The target is a cupin domain-containing protein.

Target sequence: MFLKILEKLGKKRIVLDRGPSHPRYDLAKPWMNRYYLLFRNRPKWFPFNILIHEMLDDDHGDGVHNHMCPYITIILRGGYWETTKDGKFWRKPGYIGFRSANAYHRVDLEKGTNPLTIFIPGPFGLRKEPRAKYSFKFNNE

Starting minibinder sequence: MPYLSALSLEFREMASELLDEYFDGKISEEAAERAIRKLADARGIDNFDFDEYKLAFYDRYVI

The predicted pose of the binder on its target:
């Protein structure tokens, strides 16, 4: 019900599994439903946003990516596997994660599940690592 | 989404690199948008929607 209200208010976006710089962007598929609780287009001066993600599929490919902002993730429903430089971890409902913009990870879902999360991106300008244009695999990690 | 995939890979790579430079603090958003619109004009891309391209580019990196 709450997500349907947000959709009717025009606050839903279907996020694709790859970005427009990808060579096969023509094959991009739905990856998650994103719901904007604050900003659809956040002013760069504003220090955070609040999003809800309904996850539909694994991260594209078999590699990891970073983000342009530090962020907080809160799992409300379901769970997922998170691969970081330190290993692969099961994250369950109630999990609260804090990540820098420079942290690399990937998320993989349990078959037939659609985790629901709150995602809170923080200030711009704190990423020091290059943007991961394509996913990569950790070496010796 | 259909109209973004109809843009050439060359254009999408160049526009995306300019948006990376903006978020890395190397150029202003105005400078990035101006450069990208010049690229679009040179290629005959009418009615280029910069705001939608920006959203699509940053979707995986979350704004």
């Amino acid at each position: 019900m709450f997500l349907k209200i947000l959709e009717k208010l025009g606050k839903k976006r279907i996020v694709l599994d790859r970005g427009p710089s990808h060579p096969r962007y023509d094959l991009a598929k739905p990856w998650m439903n994103r719901y904007y609780l604050l900003f659809r287009n956040r002013p760069k001066w504003f220090p955070f946003n609040i999003l809800i993600h309904e996850m539909l599929d694994d991260d594209h490919g078999d590699g990891v990516h970073n983000h342009m902002c530090p962020y907080i993730t809160i799992i409300l429903r379901g769970g997922y596997w998170e691969t970081t430089k330190d290993g692969k971890f099961w994250r369950k409902p109630g999990y609260i994660g804090f990540r820098s913009a420079n942290a690399y990870h990937r998320v993989d879902l349990e078959k037939g599940t659609n985790p629901l999360t709150i995602f809170i991106p923080g200030p711009f300008g704190l990423r020091k690592e290059p943007r991961a244009k394509y996913s990569f695999k950790f070496n010796n990690e | 989404m259909p109209y973004l995939s109809a843009l050439s890979l060359e254009f999408r790579e160049m526009a995306s690199e300019l948006l990376d430079e903006y978020f890395d603090g190397k150029i202003s958003e105005e400078a990035a948008e101006r450069a990208i619109r010049k690229l679009a004009d040179a290629r005959g891309i009418d009615n280029f929607d910069f705001d939608e391209y920006k959203l699509a580019f940053y979707d995986r990196y979350v704004i």

All structures and binding effects described here are predicted by computation, and none has been measured.

Step 1 changes binder serine 5 to alanine in helix 1 and arginine 60 to glutamine in helix 4. Ser5 rests on target Tyr25 and Asp26, while Arg60 contacts target Asp17, Arg18 and Trp31 and hydrogen-bonds to the Asp17 backbone. Predicted binding strength is higher than for the starting design, so this variant becomes the parent, the design on which edits are made. Ala5 keeps the serine's neighbours, and Gln60 lies against target Arg18 and Gly19, bonding to the Gly19 backbone. A neutral amide may suit the vicinity of Arg18 better than a positive charge, though either edit could be responsible.

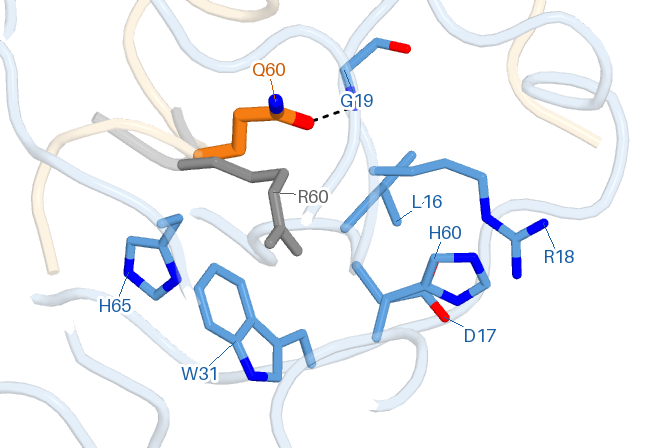
Arginine 60 to glutamine, with the old side chain gray, the new one orange, and target residues including Asp17, Arg18 and Gly19 blue. Here and below, any dashes link polar atoms that lie close in one sampled model; the text counts only contacts that most of the models share.

Step 2 changes phenylalanine 23 to valine in helix 2 and leucine 55 to valine in helix 4. Phe23 contacts target Met68 and Phe124, while Leu55 grazes target Arg13 and Arg40. Carrying both edits, the binder is expected to attach more firmly, and it becomes the parent. Val23 keeps both contacts and adds a backbone hydrogen bond with target Gly125, and Val55 settles against Arg13. The binder shifts, bringing its Met1 onto target Leu16 and Tyr25 and its Tyr22 onto Phe124. Smaller side chains may allow a better seating.

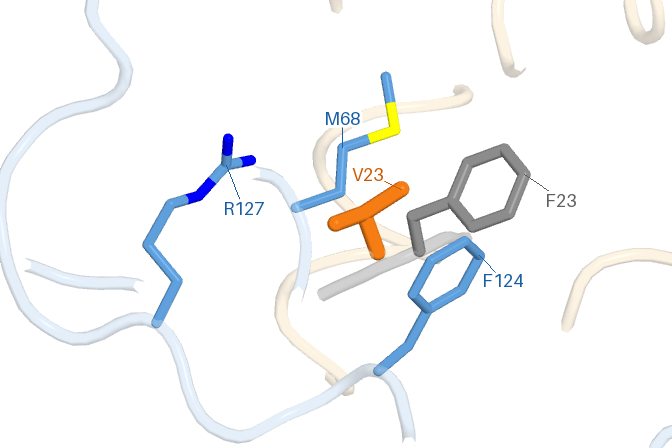
Phenylalanine 23 to valine beside target Met68, Phe124 and Arg127.

Step 3 changes valine 62 to leucine at the end of helix 4 and the terminal isoleucine 63 to arginine. Val62 sits among target Trp31, Met32, His53 and Phe119. Ile63 touches target Trp31 and His65, and its backbone bonds to His65 and His67. The variant is predicted to bind worse, and the parent stands. Leu62 keeps only Phe119 of its old partners, while Arg63 forms a salt bridge with target Asp59. Contacts lost at binder Met1 and Glu17 may outweigh that gain.

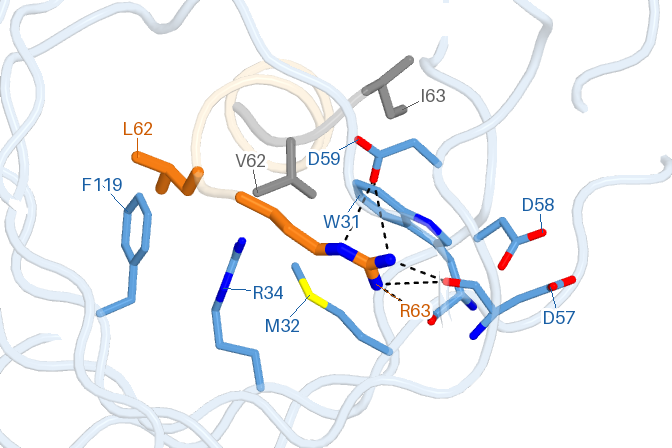
Valine 62 to leucine and isoleucine 63 to arginine near target Trp31, Asp59 and Phe119, with the parent overlaid on the new pose.

Step 4 changes valine 62 to tyrosine and isoleucine 63 to leucine, replacing the same neighbours of target Trp31. Computed affinity is lower than the parent's, and neither edit is kept. Tyr62 meets target Leu51, Phe119 and Pro121, while Leu63 makes only glancing contacts. The ring may be too large for the valine's site.

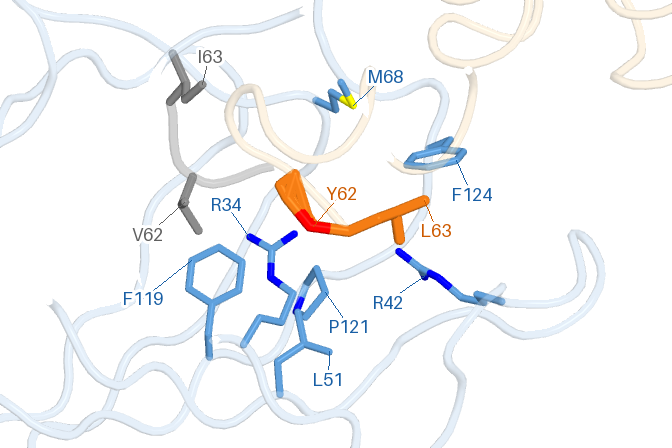
Valine 62 to tyrosine and isoleucine 63 to leucine near target Leu51, Phe119 and Pro121, with the parent overlaid on the new pose.

Step 5 changes alanine 56 to valine and phenylalanine 57 to methionine in helix 4, where they touch target Pro20 and Met68 respectively. Modelled recognition of the target is far poorer, so the parent stays. Val56 still meets Pro20, but Met57 leaves Met68. Lost aromatic packing or crowding at position 56 could be the cause.

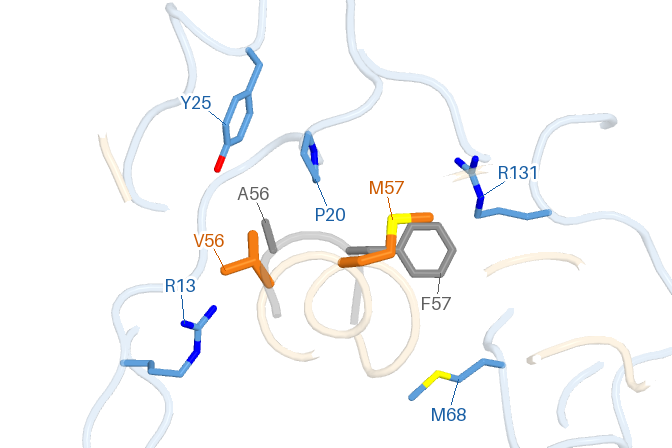
Alanine 56 to valine and phenylalanine 57 to methionine near target Pro20, Met68 and Arg131.

Step 6 changes tyrosine 22 to phenylalanine in helix 2 and isoleucine 63 to threonine. Tyr22 contacts target Phe124, and Ile63 contacts target Trp31 and His65. Predicted binding strength falls, and the edits are dropped. Phe22 retains its partner, whereas Thr63 moves to target Phe119 and His105. A small polar residue probably replaces the isoleucine's packing poorly, although the lost tyrosine hydroxyl may also matter.

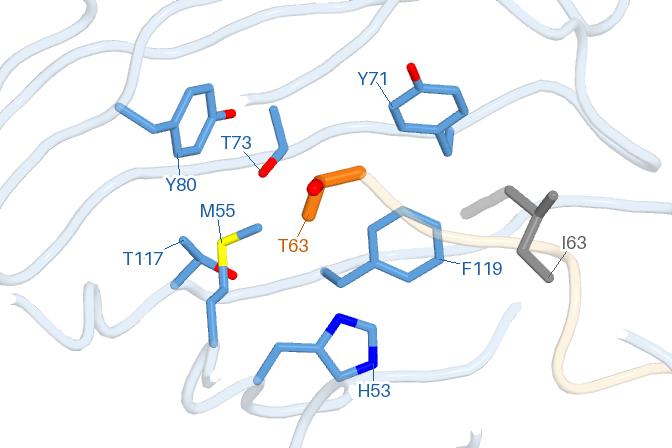
Isoleucine 63 to threonine near target His53, Met55 and Phe119, with the parent overlaid on the new pose.

Step 7 changes valine 62 to leucine and isoleucine 63 to histidine, both beside target Trp31. With this pair the binder is expected to attach less firmly, and the parent stands. His63 preserves the Trp31 contact and the backbone bond to target His67, but Leu62 moves to target Arg34 and Pro121. As in step 3, leucine seems to fit the valine's site badly.

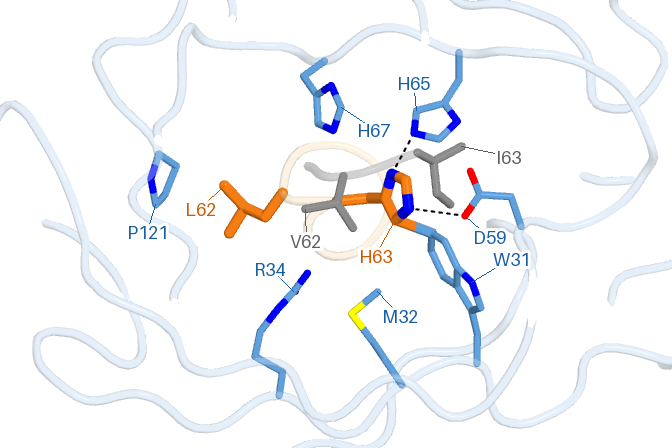
Valine 62 to leucine and isoleucine 63 to histidine near target Trp31, His67 and Pro121, with the parent overlaid on the new pose.

Step 8 changes glutamate 29 to aspartate in helix 3 and phenylalanine 57 to leucine. Glu29 forms a salt bridge with target Lys44, and Phe57 leans on target Met68. The variant is predicted to bind much worse and is discarded. Asp29 has no lasting target contact, Leu57 turns to target Pro20, and the binder shifts. Aspartate may be too short to reach the lysine, and leucine, like methionine, does not reproduce the ring's contact.

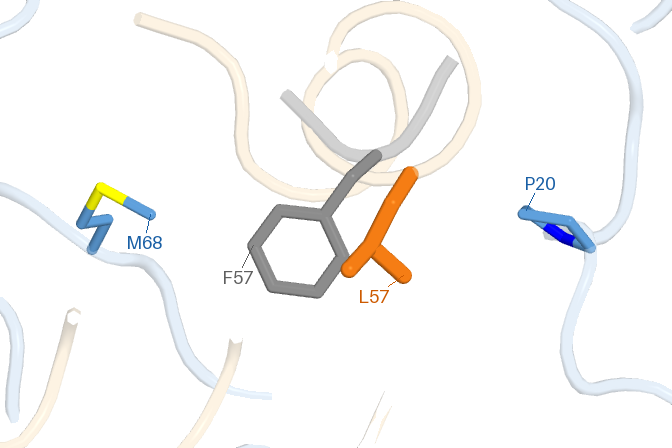
Phenylalanine 57 to leucine with target Pro20 and Met68.

Step 9 changes aspartate 24 to glutamine in helix 2 and alanine 56 to tryptophan. Asp24 pairs with target Arg127, and Ala56 lies against target Pro20. Computed affinity is far lower, and the parent is retained. Gln24 loses the salt bridge, and Trp56 contacts target Leu16 instead of Pro20. Both the missing charge and the added bulk are plausible costs.

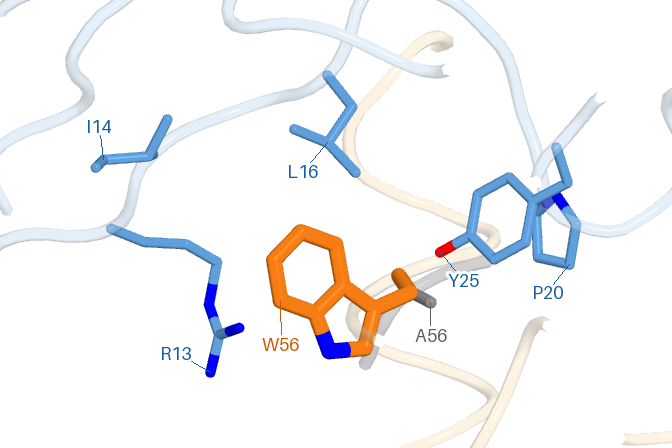
Alanine 56 to tryptophan near target Leu16, Pro20 and Tyr25.

Step 10 changes glutamate 17 to phenylalanine in helix 2 and isoleucine 63 to valine. Glu17 pairs with target Lys133, and Ile63 rests on target Trp31 and His65. Modelled recognition is poorer than in the parent, which stays. Phe17 finds no stable partner, and Val63 only brushes the target. The likely cost is giving up a salt bridge and terminal packing together.

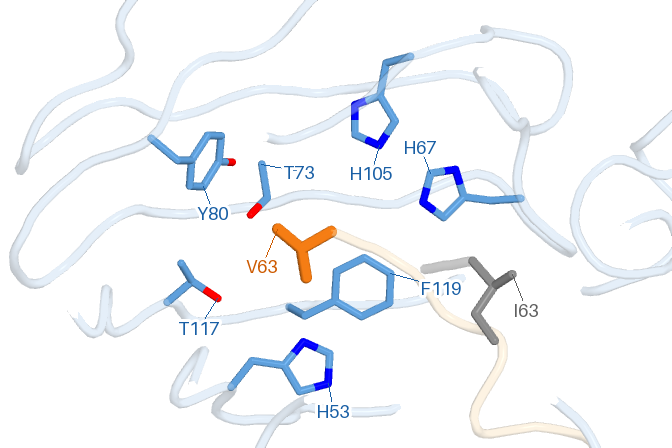
Isoleucine 63 to valine near target His53, His67 and Phe119, with the parent overlaid on the new pose.

Step 11 changes serine 16 to methionine and aspartate 20 to tryptophan in helix 2. Ser16 skims target Pro20 and Ser21, while Asp20 forms salt bridges with target Arg127 and Arg131. Predicted binding strength is far lower, and both edits are dropped. The variant cannot be placed reliably on the target, so its contacts are unknown. Putting a bulky neutral ring between the arginines is a plausible cause.

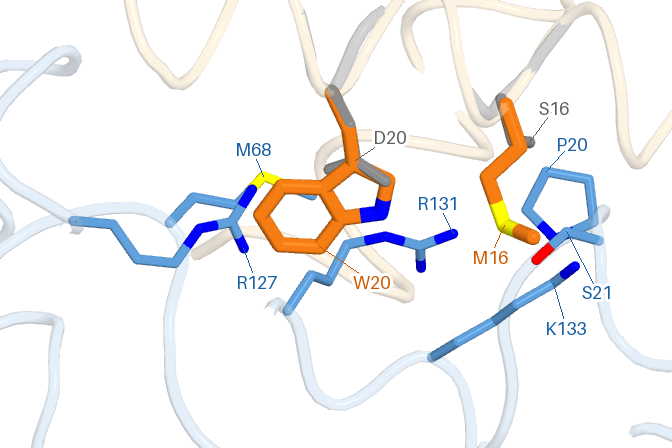
Serine 16 to methionine and aspartate 20 to tryptophan near target Ser21, Arg127 and Arg131, with the variant overlaid on the parent's pose.

Step 12 changes the terminal methionine 1 to aspartate and tyrosine 61 to phenylalanine in helix 4. Met1 covers target Leu16 and Tyr25, and Tyr61 contacts target Met68, Cys69, Phe119 and Phe124. The edited binder is expected to hold less firmly and is set aside. Asp1 scarcely reaches the methionine's partners, and Phe61 relocates to target His65, His67 and Arg131. Hydrophobic packing probably suffers at both sites.

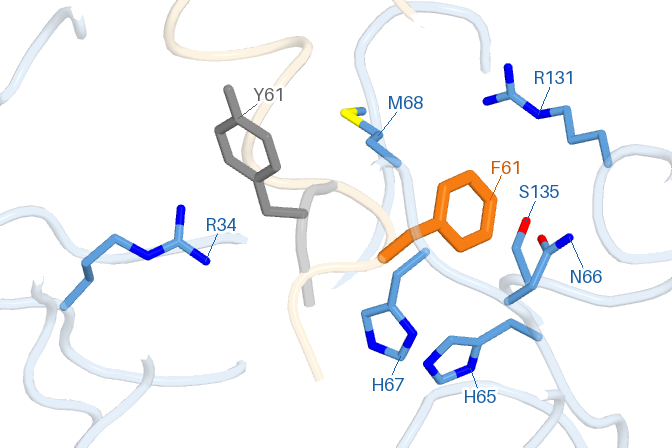
Tyrosine 61 to phenylalanine near target His65, His67, Met68 and Arg131.

Step 13 changes valine 23 to phenylalanine and valine 62 to isoleucine. Val23 touches target Met68 and Phe124 and bonds to Gly125, while Val62 sits by target Trp31, Met32, His53 and Phe119. This variant is predicted to bind much worse, so the parent stands. Phe23 keeps the packing but loses the bond, and Ile62 lies against target Arg34, Leu51 and Phe119. Extra bulk at either position may unseat the binder.

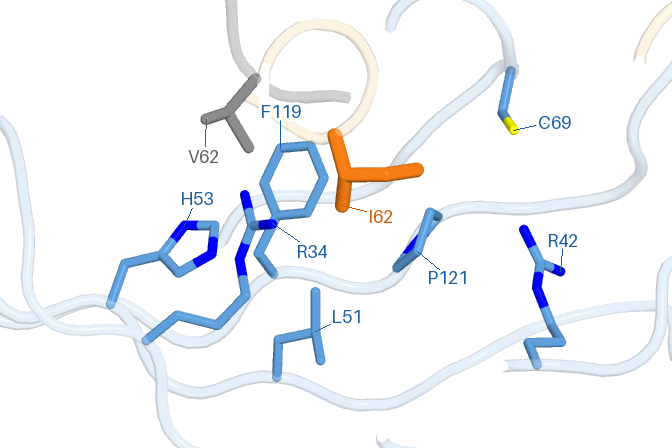
Valine 62 to isoleucine near target Arg34, Leu51, His53 and Phe119.

Step 14 changes leucine 4 to isoleucine in helix 1 and tyrosine 53 to phenylalanine in helix 4. The old residues touch target Tyr25 and Pro20 respectively. Computed affinity is lower, and neither edit is kept. Both new residues retain those partners, so the local contacts do not explain the result.

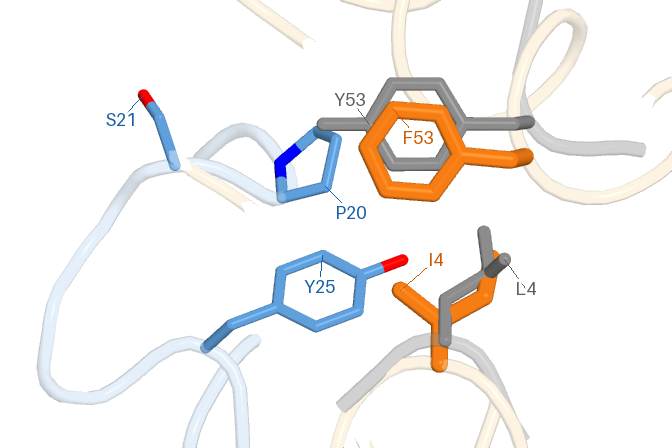
Leucine 4 to isoleucine and tyrosine 53 to phenylalanine with target Pro20, Ser21 and Tyr25.

Step 15 changes glutamate 13 to lysine and valine 23 to phenylalanine in helix 2. Glu13 hydrogen-bonds to target Tyr134, and Val23 meets target Met68, Phe124 and Gly125. Modelled recognition is poorer, and the parent stays. Lys13 loses the Tyr134 bond, and binder Glu17 parts from target Lys133, suggesting that positive charge is unwelcome here. Phe23 keeps the Gly125 bond this time, so that bond does not require valine.

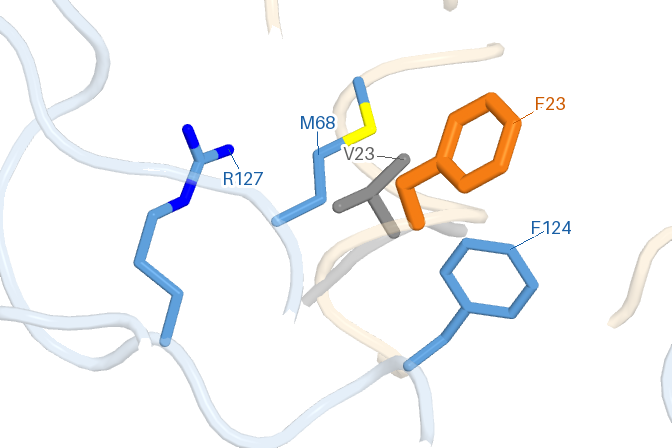
Valine 23 to phenylalanine beside target Met68, Phe124 and Arg127.

Step 16 changes leucine 4 to valine and isoleucine 63 to alanine. Leu4 touches target Tyr25, and Ile63 touches target Trp31 and His65. Predicted binding strength is below the parent's, and the edits are dropped. Val4 still reaches Tyr25, but Ala63 makes only faint contacts and binder Met1 disengages. Reduced packing at both chain ends is the likely reason.

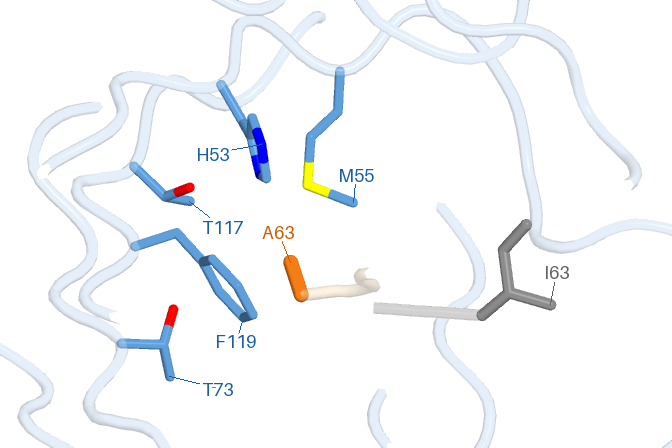
Isoleucine 63 to alanine near target His53, Met55 and Phe119, with the parent overlaid on the new pose.

Step 17 changes glutamate 30 to isoleucine in helix 3 and tyrosine 53 to alanine. Glu30 pairs with target Lys44, and Tyr53 lies on target Pro20. The binder is expected to attach far less firmly, and the parent is retained. Neither new residue holds a target contact, and the binder shifts. The charge pair and the ring against proline may both help position it.

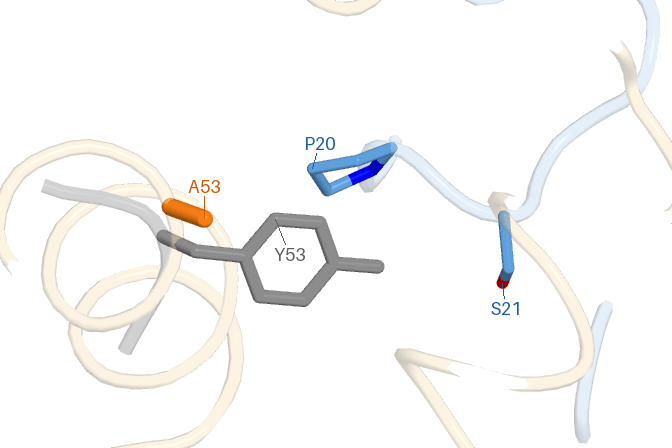
Tyrosine 53 to alanine with target Pro20 and Ser21.

Step 18 changes serine 16 to glutamate and aspartate 20 to glutamate. Ser16 lightly touches target Pro20 and Ser21, and Asp20 pairs with target Arg127 and Arg131. The variant is predicted to bind much worse and is discarded. Yet Glu20 keeps the salt bridges, and Glu16 adds a bridge to Arg131 and a hydrogen bond to Ser21. The contacts do not explain the loss, though repulsion between neighbouring acids or the cost of ordering longer side chains might.

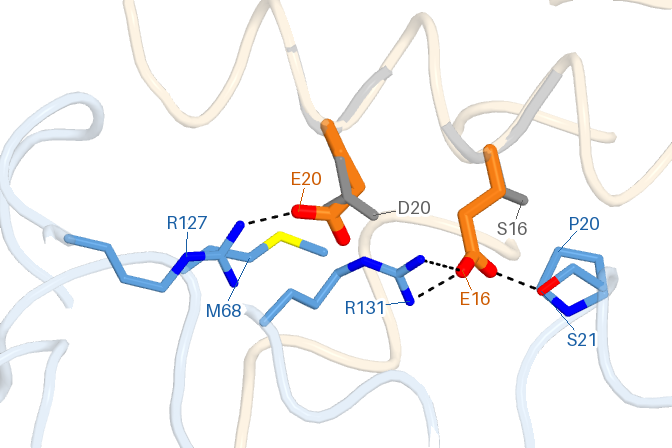
Serine 16 to glutamate and aspartate 20 to glutamate near target Ser21, Arg127 and Arg131.

The best design is the one from step 2, carrying serine 5 to alanine, phenylalanine 23 to valine, leucine 55 to valine and arginine 60 to glutamine. It is predicted to bind far better than the starting design, through a confidently modelled interface.

Final sequence: MPYLAALSLEFREMASELLDEYVDGKISEEAAERAIRKLADARGIDNFDFDEYKVAFYDQYVI

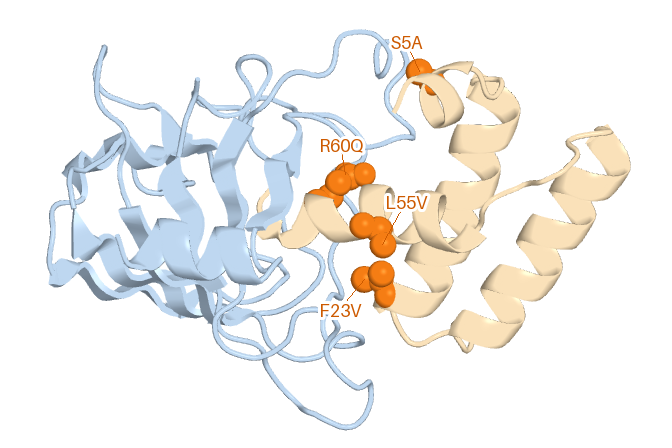
The final complex, with the target pale blue, the binder pale orange and the side chains that differ from the start as orange spheres.

Because the edits come in pairs, preferences at single positions are inferences. The predictions favor acidic binder residues facing the target's basic ones: Glu17 at Lys133, Asp20 at Arg127 and Arg131, Asp24 at Arg127, and Glu29 and Glu30 at Lys44. They also favor aromatic residues on helix 4, with Tyr53 against target Pro20 and Phe57 and Tyr61 against target Met68. Compact side chains suit binder positions 23, 56 and 62, as valine, alanine and valine, while Met1 and Ile63 supply hydrophobic packing at the chain ends. Ala5, Val55 and a neutral Gln60 accompany the predicted gains.

The predictions disfavor removing those acids or rings, enlarging positions 23, 56 or 62, and replacing Ile63. Even conservative swaps can lower computed affinity for this target, and an added salt bridge is no assurance of raising it.